# Designing a minibinder against a bacterial DUF2750 domain-containing protein

This site on a bacterial DUF2750 domain-containing protein posed a mixed chemical problem. Acidic side chains and exposed backbone lay beside aromatic rings and a small nonpolar patch, so a binder had to cover greasy surface without stranding the polar groups around it.

Target sequence: MSERIISAIKLGGQQLAAVVTLPGPERYEYFIKRVADAREVWGLYQDGWALAKTDDGTLVFPMWPASDYASLCAEYEWDGYDAQAFSLEELIDELLPQLEEDRVLPGVFYTPGDKGITPSVVQLIGDLEDELRRT

Starting minibinder, 79 residues: QDDPDDFAWYLGNVDDPEGTLAHMARILAKMERKRRALIESGADPDDVFLGEVLIPQFRAGRERFIERAARRAAERAAQ

In silico complex, binder last:
């Protein structure tokens, strides 16, 4: 294993810890910026996409800005699921419209100990498009 | 598994607080065992993440769940 790979693993752990400790609204802002920049979004998959449920019974489609964050959640609550990427274009043009039609909320950046933000589809698309215009 | 009910309540089901707390206890025990193994192996950054970040956050999430479940029970008791 090269020295570069070992250093990246240590830096990744520090970045992962810093972001995971953020409150939900700040993790949401991080998601918007990271996804607009990287042009990819992560879900959890095992013979179908992972879903969550709110206390009032509304279905939620959880999503993350990077594989490490999704995989962290899979270790505890979604055991057996794997992180799988899809493009920002697929998110905006295909997934989010389908979620709205099915009355499923997007769930942004869950951690093992904290629920994610559940914006409307319209709000999430708007926030992503606003961020894309800033860059 | 493609069960139609194959979804997570994530951080607990407020209509089953006893089952949720038992499940959370199993998750916390897993986190503690993993942290202990990392300490024994000398993996300092990873045990710091578990001990300083993840375990405290999970305990706080458990406390928030207890509050949500109590609120749900009060709602069911109200006319």
């Amino acid at each position: 294993m090269s020295e570069r790979i070992i250093s990246a693993i240590k830096l990744g752990g520090q970045q992962l810890a810093a972001v995971v400790t953020l409150p939900g609204p700040e993790r949401y802002e991080y998601f918007i910026k990271r996804v607009a920049d990287a042009r990819e979004v992560w879900g959890l998959y095992q013979d179908g996409w992972a879903l969550a449920k709110t206390d009032d019974g509304t279905l939620v489609f959880p999503m993350w800005p990077a594989s490490d964050y999704a995989s962290l959640c899979a270790e505890y609550e979604w055991d057996g699921y794997d992180a799988q990427a899809f493009s920002l274009e697929e998110l905006i043009d295909e997934l989010l419209p389908q979620l709205e039609e099915d009355r499923v909320l997007p769930g942004v950046f869950y951690t093992p100990g904290d629920k994610g933000i559940t914006p409307s589809v319209v709000q999430l698309i708007g926030d992503l498009e606003d961020e894309l215009r800033r860059t | 598994q493609d069960d139609p009910d194959d979804f997570a309540w994530y951080l607990g089901n407020v209509d089953d607080p006893e089952g949720t707390l038992a499940h959370m206890a199993r998750i916390l025990a897993k986190m503690e065992r993993k942290r202990r193994a990392l300490i024994e192996s000398g993996a300092d950054p990873d045990d710091v993440f578990l001990g300083e970040v993840l375990i405290p956050q999970f305990r706080a999430g458990r406390e928030r769940f207890i509050e949500r479940a109590a609120r749900r029970a009060a709602e069911r008791a109200a006319q």

The binder met the target with an N-terminal loop and two helices. All structures and binding effects described here were computed, not measured. Each round mutated the parent, meaning the best binder so far, and was compared with it.

## The helices and the target's acidic edges

Round 1, D2E + I27V + F58L + R68M, gave far lower predicted affinity. In the parent, binder I27 rested on target Y76, binder F58 lay against target G113, and binder R68 formed a salt bridge with target D55. Smaller side chains and a missing charge may have weakened these contacts, but the variant could not be placed reliably.

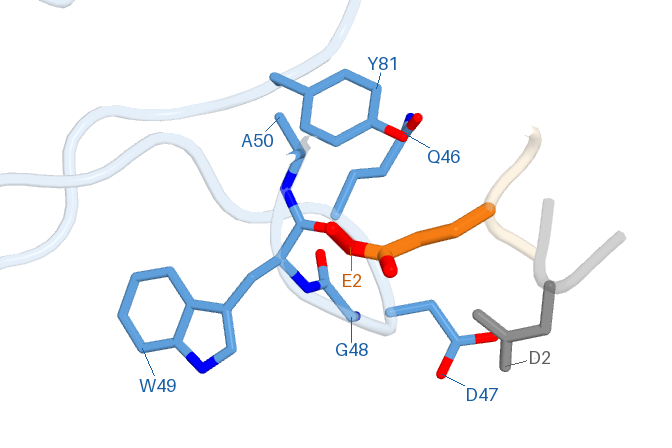
D2E near target D47, G48 and W49, with the old side chain gray, the new one orange and the target's residues blue. Throughout, dashed lines are the polar contacts of just the one model drawn; some don't hold up in repeat predictions, and the text doesn't count them.

Predicted affinity was also far lower for D2Y + F7L + K30R + R72E in round 2. No trustworthy pose emerged. Binder R72 had donated a hydrogen bond to the backbone of target D55, which glutamate cannot do, though any of the mutations could have contributed.

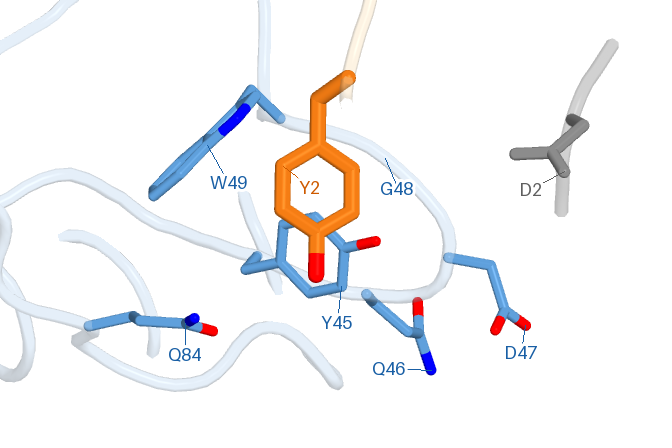
D2Y near target Q46, D47 and W49, with the variant laid onto the parent's pose.

Round 3 combined D2N + I27M + K34R + L54I, and predicted affinity fell sharply. Binder M27 still touched target Y76, but binder I54 did not, and binder R34 lost the lysine's salt bridge to target E75. Preserving charge or hydrophobicity did not preserve the contacts.

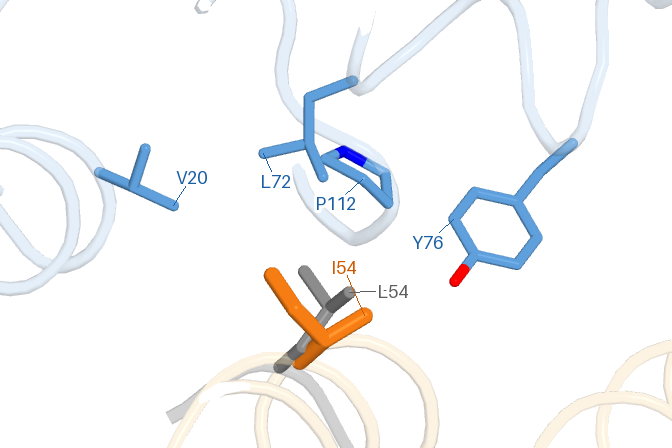
L54I among target V20, L72, Y76 and P112.

## The loop and the target's aromatic residues

With Y10H + L11V + I27W + M31K, round 4 produced far lower predicted affinity. Its binding geometry was uncertain. Binder I27 and M31 had both covered target Y76, so a bulky indole and a new charge may have fitted poorly there, even apart from the loop changes.

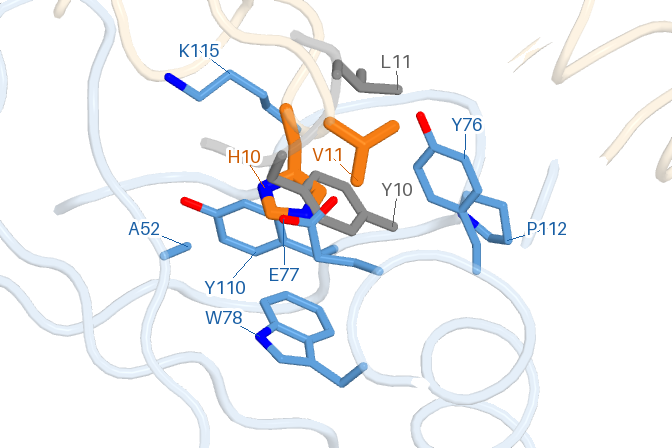
Y10H + L11V near target E77, W78, Y110 and K115.

Y10L + V14F + I27M + M31W likewise left predicted affinity much lower in round 5. Large rings replaced binder V14, beside target D55, and binder M31, beside target Y76. Crowding was plausible, but there was no dependable pose to confirm it.

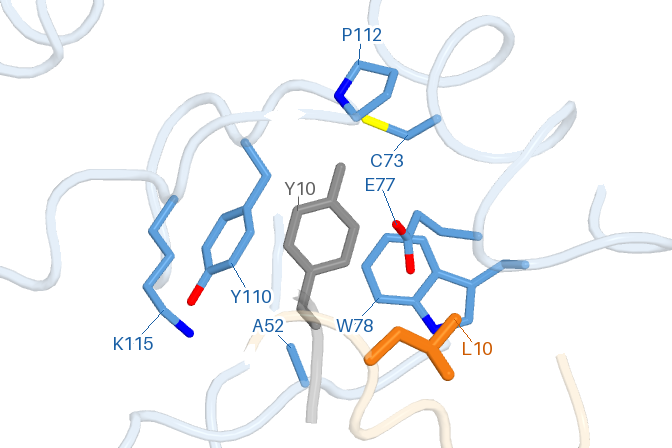
Y10L near target E77, W78 and Y110.

In round 6, L11E alone lowered predicted affinity. The leucine had lain across target G113, D114 and K115. Glutamate kept only the last of these and gained a hydrogen bond to the backbone of target T54. That bond probably could not repay the lost packing and the cost of placing an acid near target D55 and D114.

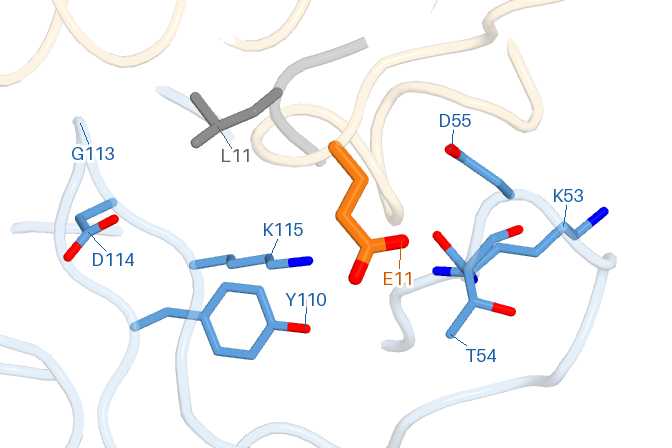
L11E near target T54, D55, D114 and K115.

Round 7 introduced G51Q, and predicted affinity was higher. Glycine had made no lasting contact, whereas glutamine reached from the second helix to hydrogen-bond with target Y76. Binder D46 also gained contacts with target G13 and Q14, while binder F49 left target L16 and L72. The new bond and glutamine's greater helix propensity may both have helped. This variant became the parent.

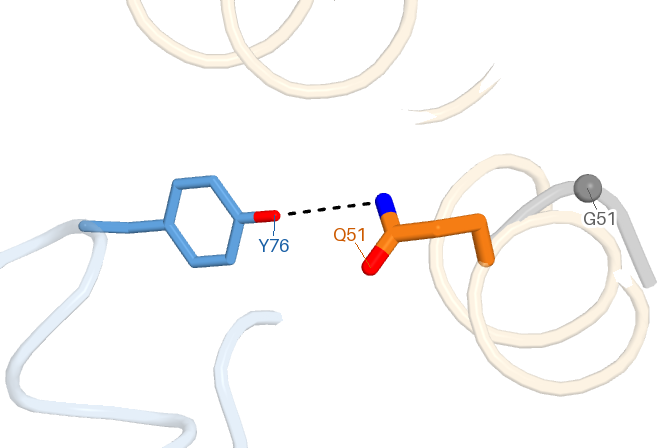
G51Q beside target Y76, with the old binder laid onto the new pose.

## The target strand and the neighboring helix

Round 8, A8V + L11I + F49L + R64P, came out far lower in predicted affinity. Binder A8 had made backbone-to-backbone hydrogen bonds with target L51 and K53, and valine lost them. Proline removed binder R64's salt bridge to target D114 and its bond to the backbone of target G113, and may also have distorted the helix.

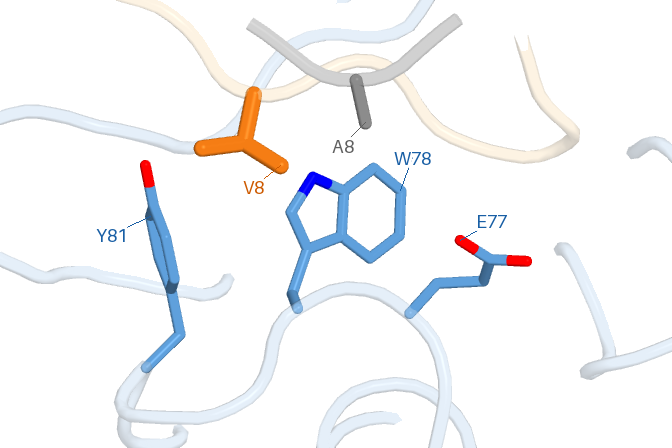
A8V near target E77, W78 and Y81, with the old binder laid onto the new pose.

Predicted affinity dropped steeply with A8R + H23F + I27S + L50E in round 9. Binder R8 only grazed the target strand, so that position's backbone pairing was again lost. Binder F23 could not replace the histidine's hydrogen bond to target E77, binder S27 scarcely reached target Y76, and binder Q51 lost its bond to that tyrosine.

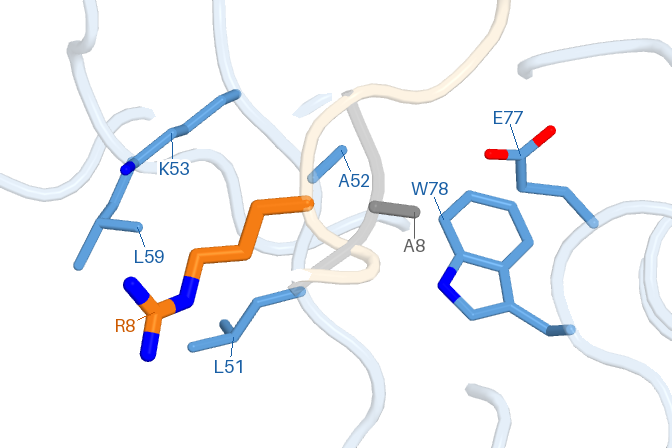
A8R near target L51, A52, K53 and W78.

Y10N left predicted affinity about unchanged in round 10. Asparagine still touched target W78 and Y110, but gave up the tyrosine's contact with target E77 and its hydrogen bond to the backbone of target T111. The ring apparently contributed less than its contacts suggested.

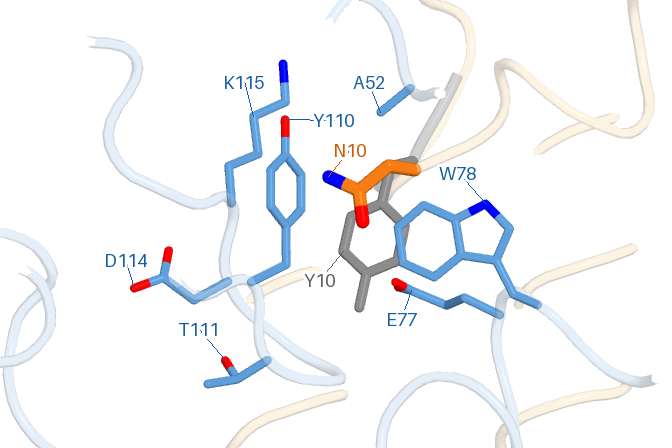
Y10N near target W78, Y110 and T111.

Round 11, H23Y, also made little difference to predicted affinity. A hydrogen bond to target E77 gave way to one with the backbone of target Y76, plausibly an even trade. Neither this mutation nor Y10N was carried forward.

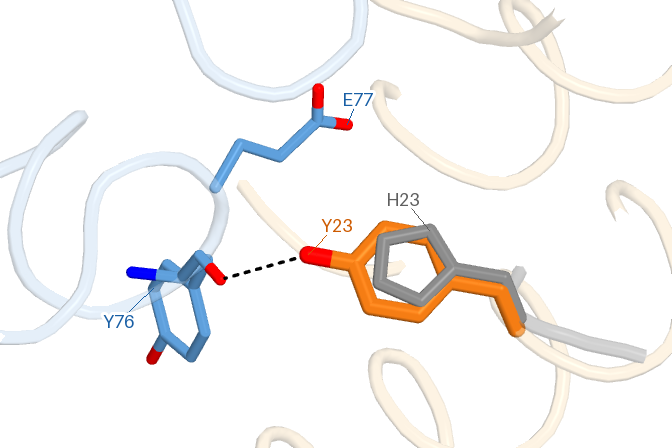
H23Y beside target Y76 and E77.

For D6M + H23Y + K30E + K34L, in round 12, predicted affinity was far lower. The complex could not be modelled with confidence. Since H23Y alone had been tolerated, suspicion fell on the other mutations, especially those removing the lysines. Binder K30 had bonded to the backbone of target E75 and binder K34 to its carboxylate, so an acid and a leucine probably suited this edge poorly.

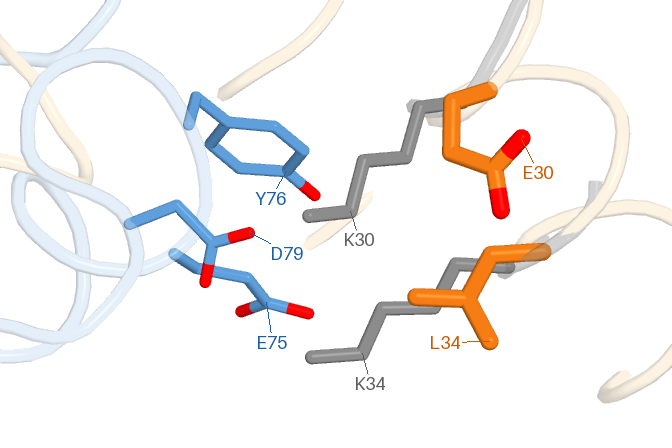
K30E + K34L near target E75, Y76 and D79, with the variant laid onto the parent's pose.

Predicted affinity held roughly level with Y10A in round 13. Even alanine touched target W78 and Y110, reinforcing the inference that this binder position did not need an aromatic ring. The parent kept its tyrosine.

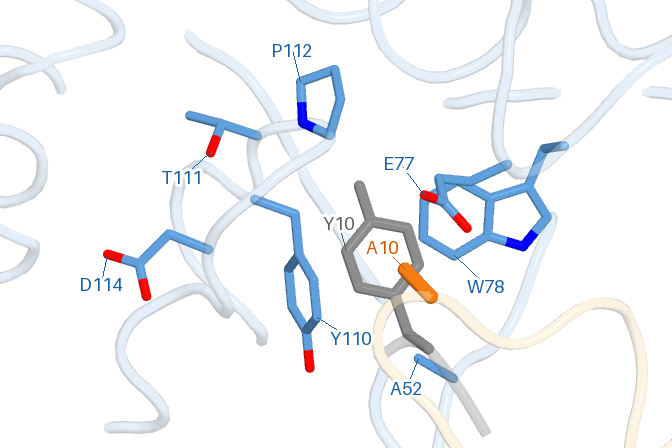
Y10A near target W78, Y110 and T111.

Round 14 tested F7Q, with essentially unchanged predicted affinity. Phenylalanine had leaned on target L51 and K53, while glutamine found no stable partner. That packing therefore seemed dispensable, although the mutation was not retained.

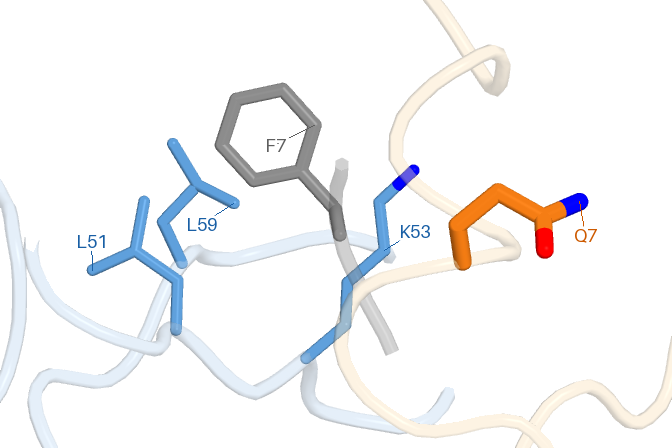
F7Q near target L51, K53 and L59.

Y10Q + K34E + D47N + L54F made predicted affinity far lower in round 15. The binder shifted on the target. Binder E34 faced target E75 with a like charge, and the larger binder F54 additionally reached target V20 and G113. Repulsion and extra bulk were both plausible causes, but neither was isolated.

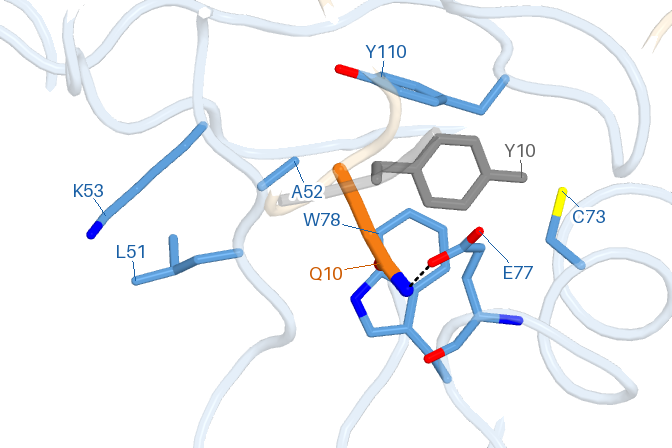
Y10Q near target A52, E77, W78 and Y110.

## The nonpolar patch and the surrounding polar contacts

Round 16, L11I + L50D + R64K + R72S, lowered predicted affinity. Binder D50 exchanged packing against target L16 and A17 for a hydrogen bond to the latter's backbone. Binder K64 kept the salt bridge to target D114 but lost arginine's bond to target G113, and binder S72 no longer reached target D55. Several modest losses may have added up.

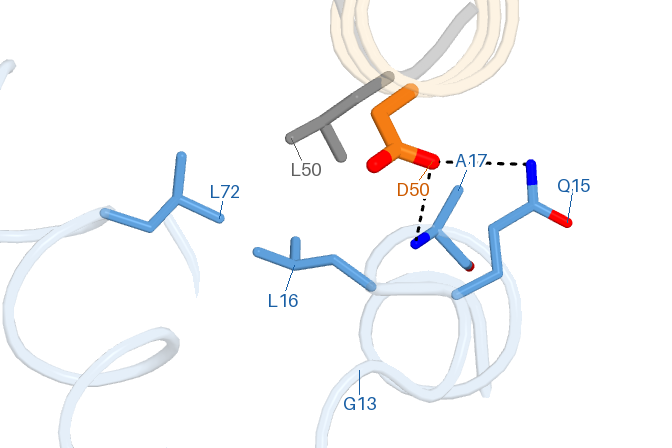
L50D near target G13, L16 and A17.

Round 17, A8P + H23R + D46G + P56A, raised predicted affinity. Binder R23 turned the hydrogen bond with target E77 into a salt bridge. Binder P8, lacking an amide hydrogen, lost the backbone bond to target L51 but kept that to target K53, whose backbone now also paired with binder Y10. Binder G46 largely released target G13 and Q14, and binder position 56 remained without a steady contact. Better charge pairing and a stiffer loop were plausible explanations, though no mutation could be credited alone. All four passed into the new parent.

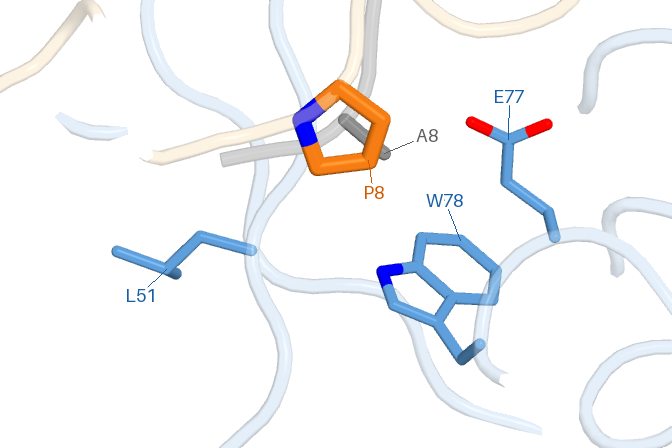
A8P near target L51, E77 and W78.

Predicted affinity was lower with L50F in round 18. The ring kept contact with target L16 and A17, left target G13, and reached target V20 and L72. Meanwhile, binder V53 lost target T21 and binder Y10 lost its backbone bond to target K53. The extra bulk may have nudged the binder out of register.

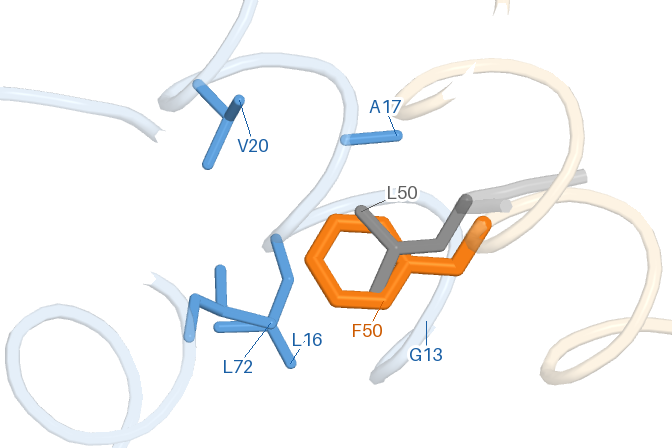
L50F among target L16, A17, V20 and L72.

In round 19, L54I gave lower predicted affinity. Both isomers touched target L72 and P112, so the local contacts did not explain the result. Farther away, binder P8 lost target E77 and binder Y10 lost its bond to target K53, hinting that side-chain shape here influenced how the loop sat. The parent was kept.

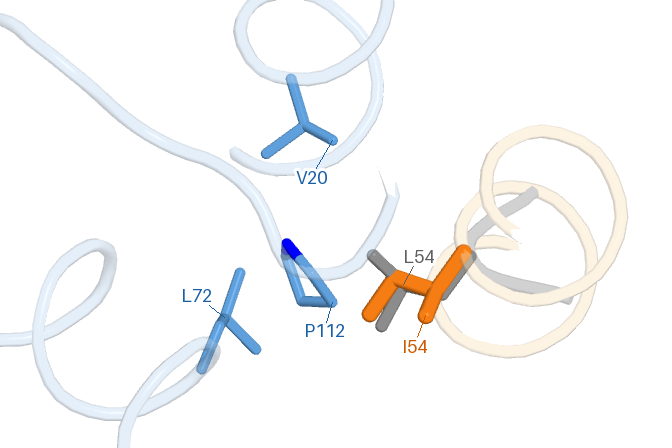
L54I beside target V20, L72 and P112.

## The interface as a whole

The best design came from round 17 and carried A8P + H23R + D46G + G51Q + P56A. Its predicted affinity was far higher than that of the starting binder, and its interface was modelled with confidence.

Final sequence: QDDPDDFPWYLGNVDDPEGTLARMARILAKMERKRRALIESGADPGDVFLQEVLIAQFRAGRERFIERAARRAAERAAQ

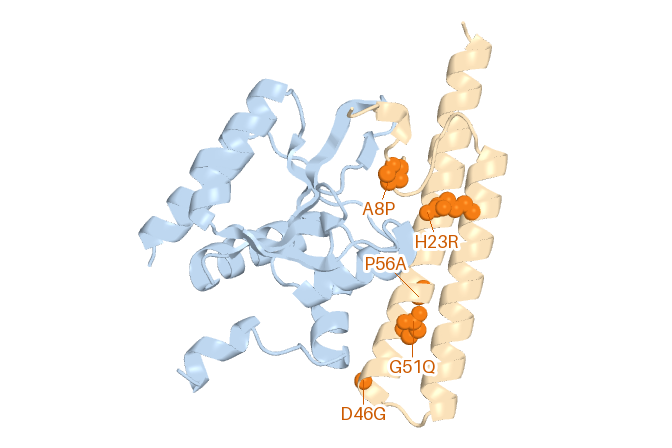
The final complex, with the target pale blue, the binder pale orange and the side chains that differ from the start as orange spheres.

The predictions favored a binder loop whose backbone at positions 8 and 10 paired with target K53. Proline or alanine at position 8 supported pairing, whereas variants containing valine or arginine there lost it. The rings at binder positions 7 and 10 appeared individually dispensable, but leucine was preferred to glutamate at position 11.

On the binder's helices, the predictions favored glutamine at 51 to hydrogen-bond with target Y76, leucine over phenylalanine at 50, and leucine over isoleucine at 54. The best model also covered target Y76 with nonpolar binder residues 27 and 31, and paired binder R23, K34, R64 and R68 with target E77, E75, D114 and D55, respectively, although support for these choices came from combined mutations. The changes to avoid, as far as the predictions showed, were acids facing the target's acidic edges, altered bulk or branching against its nonpolar patch, and disruption of the loop's backbone pairing with target K53.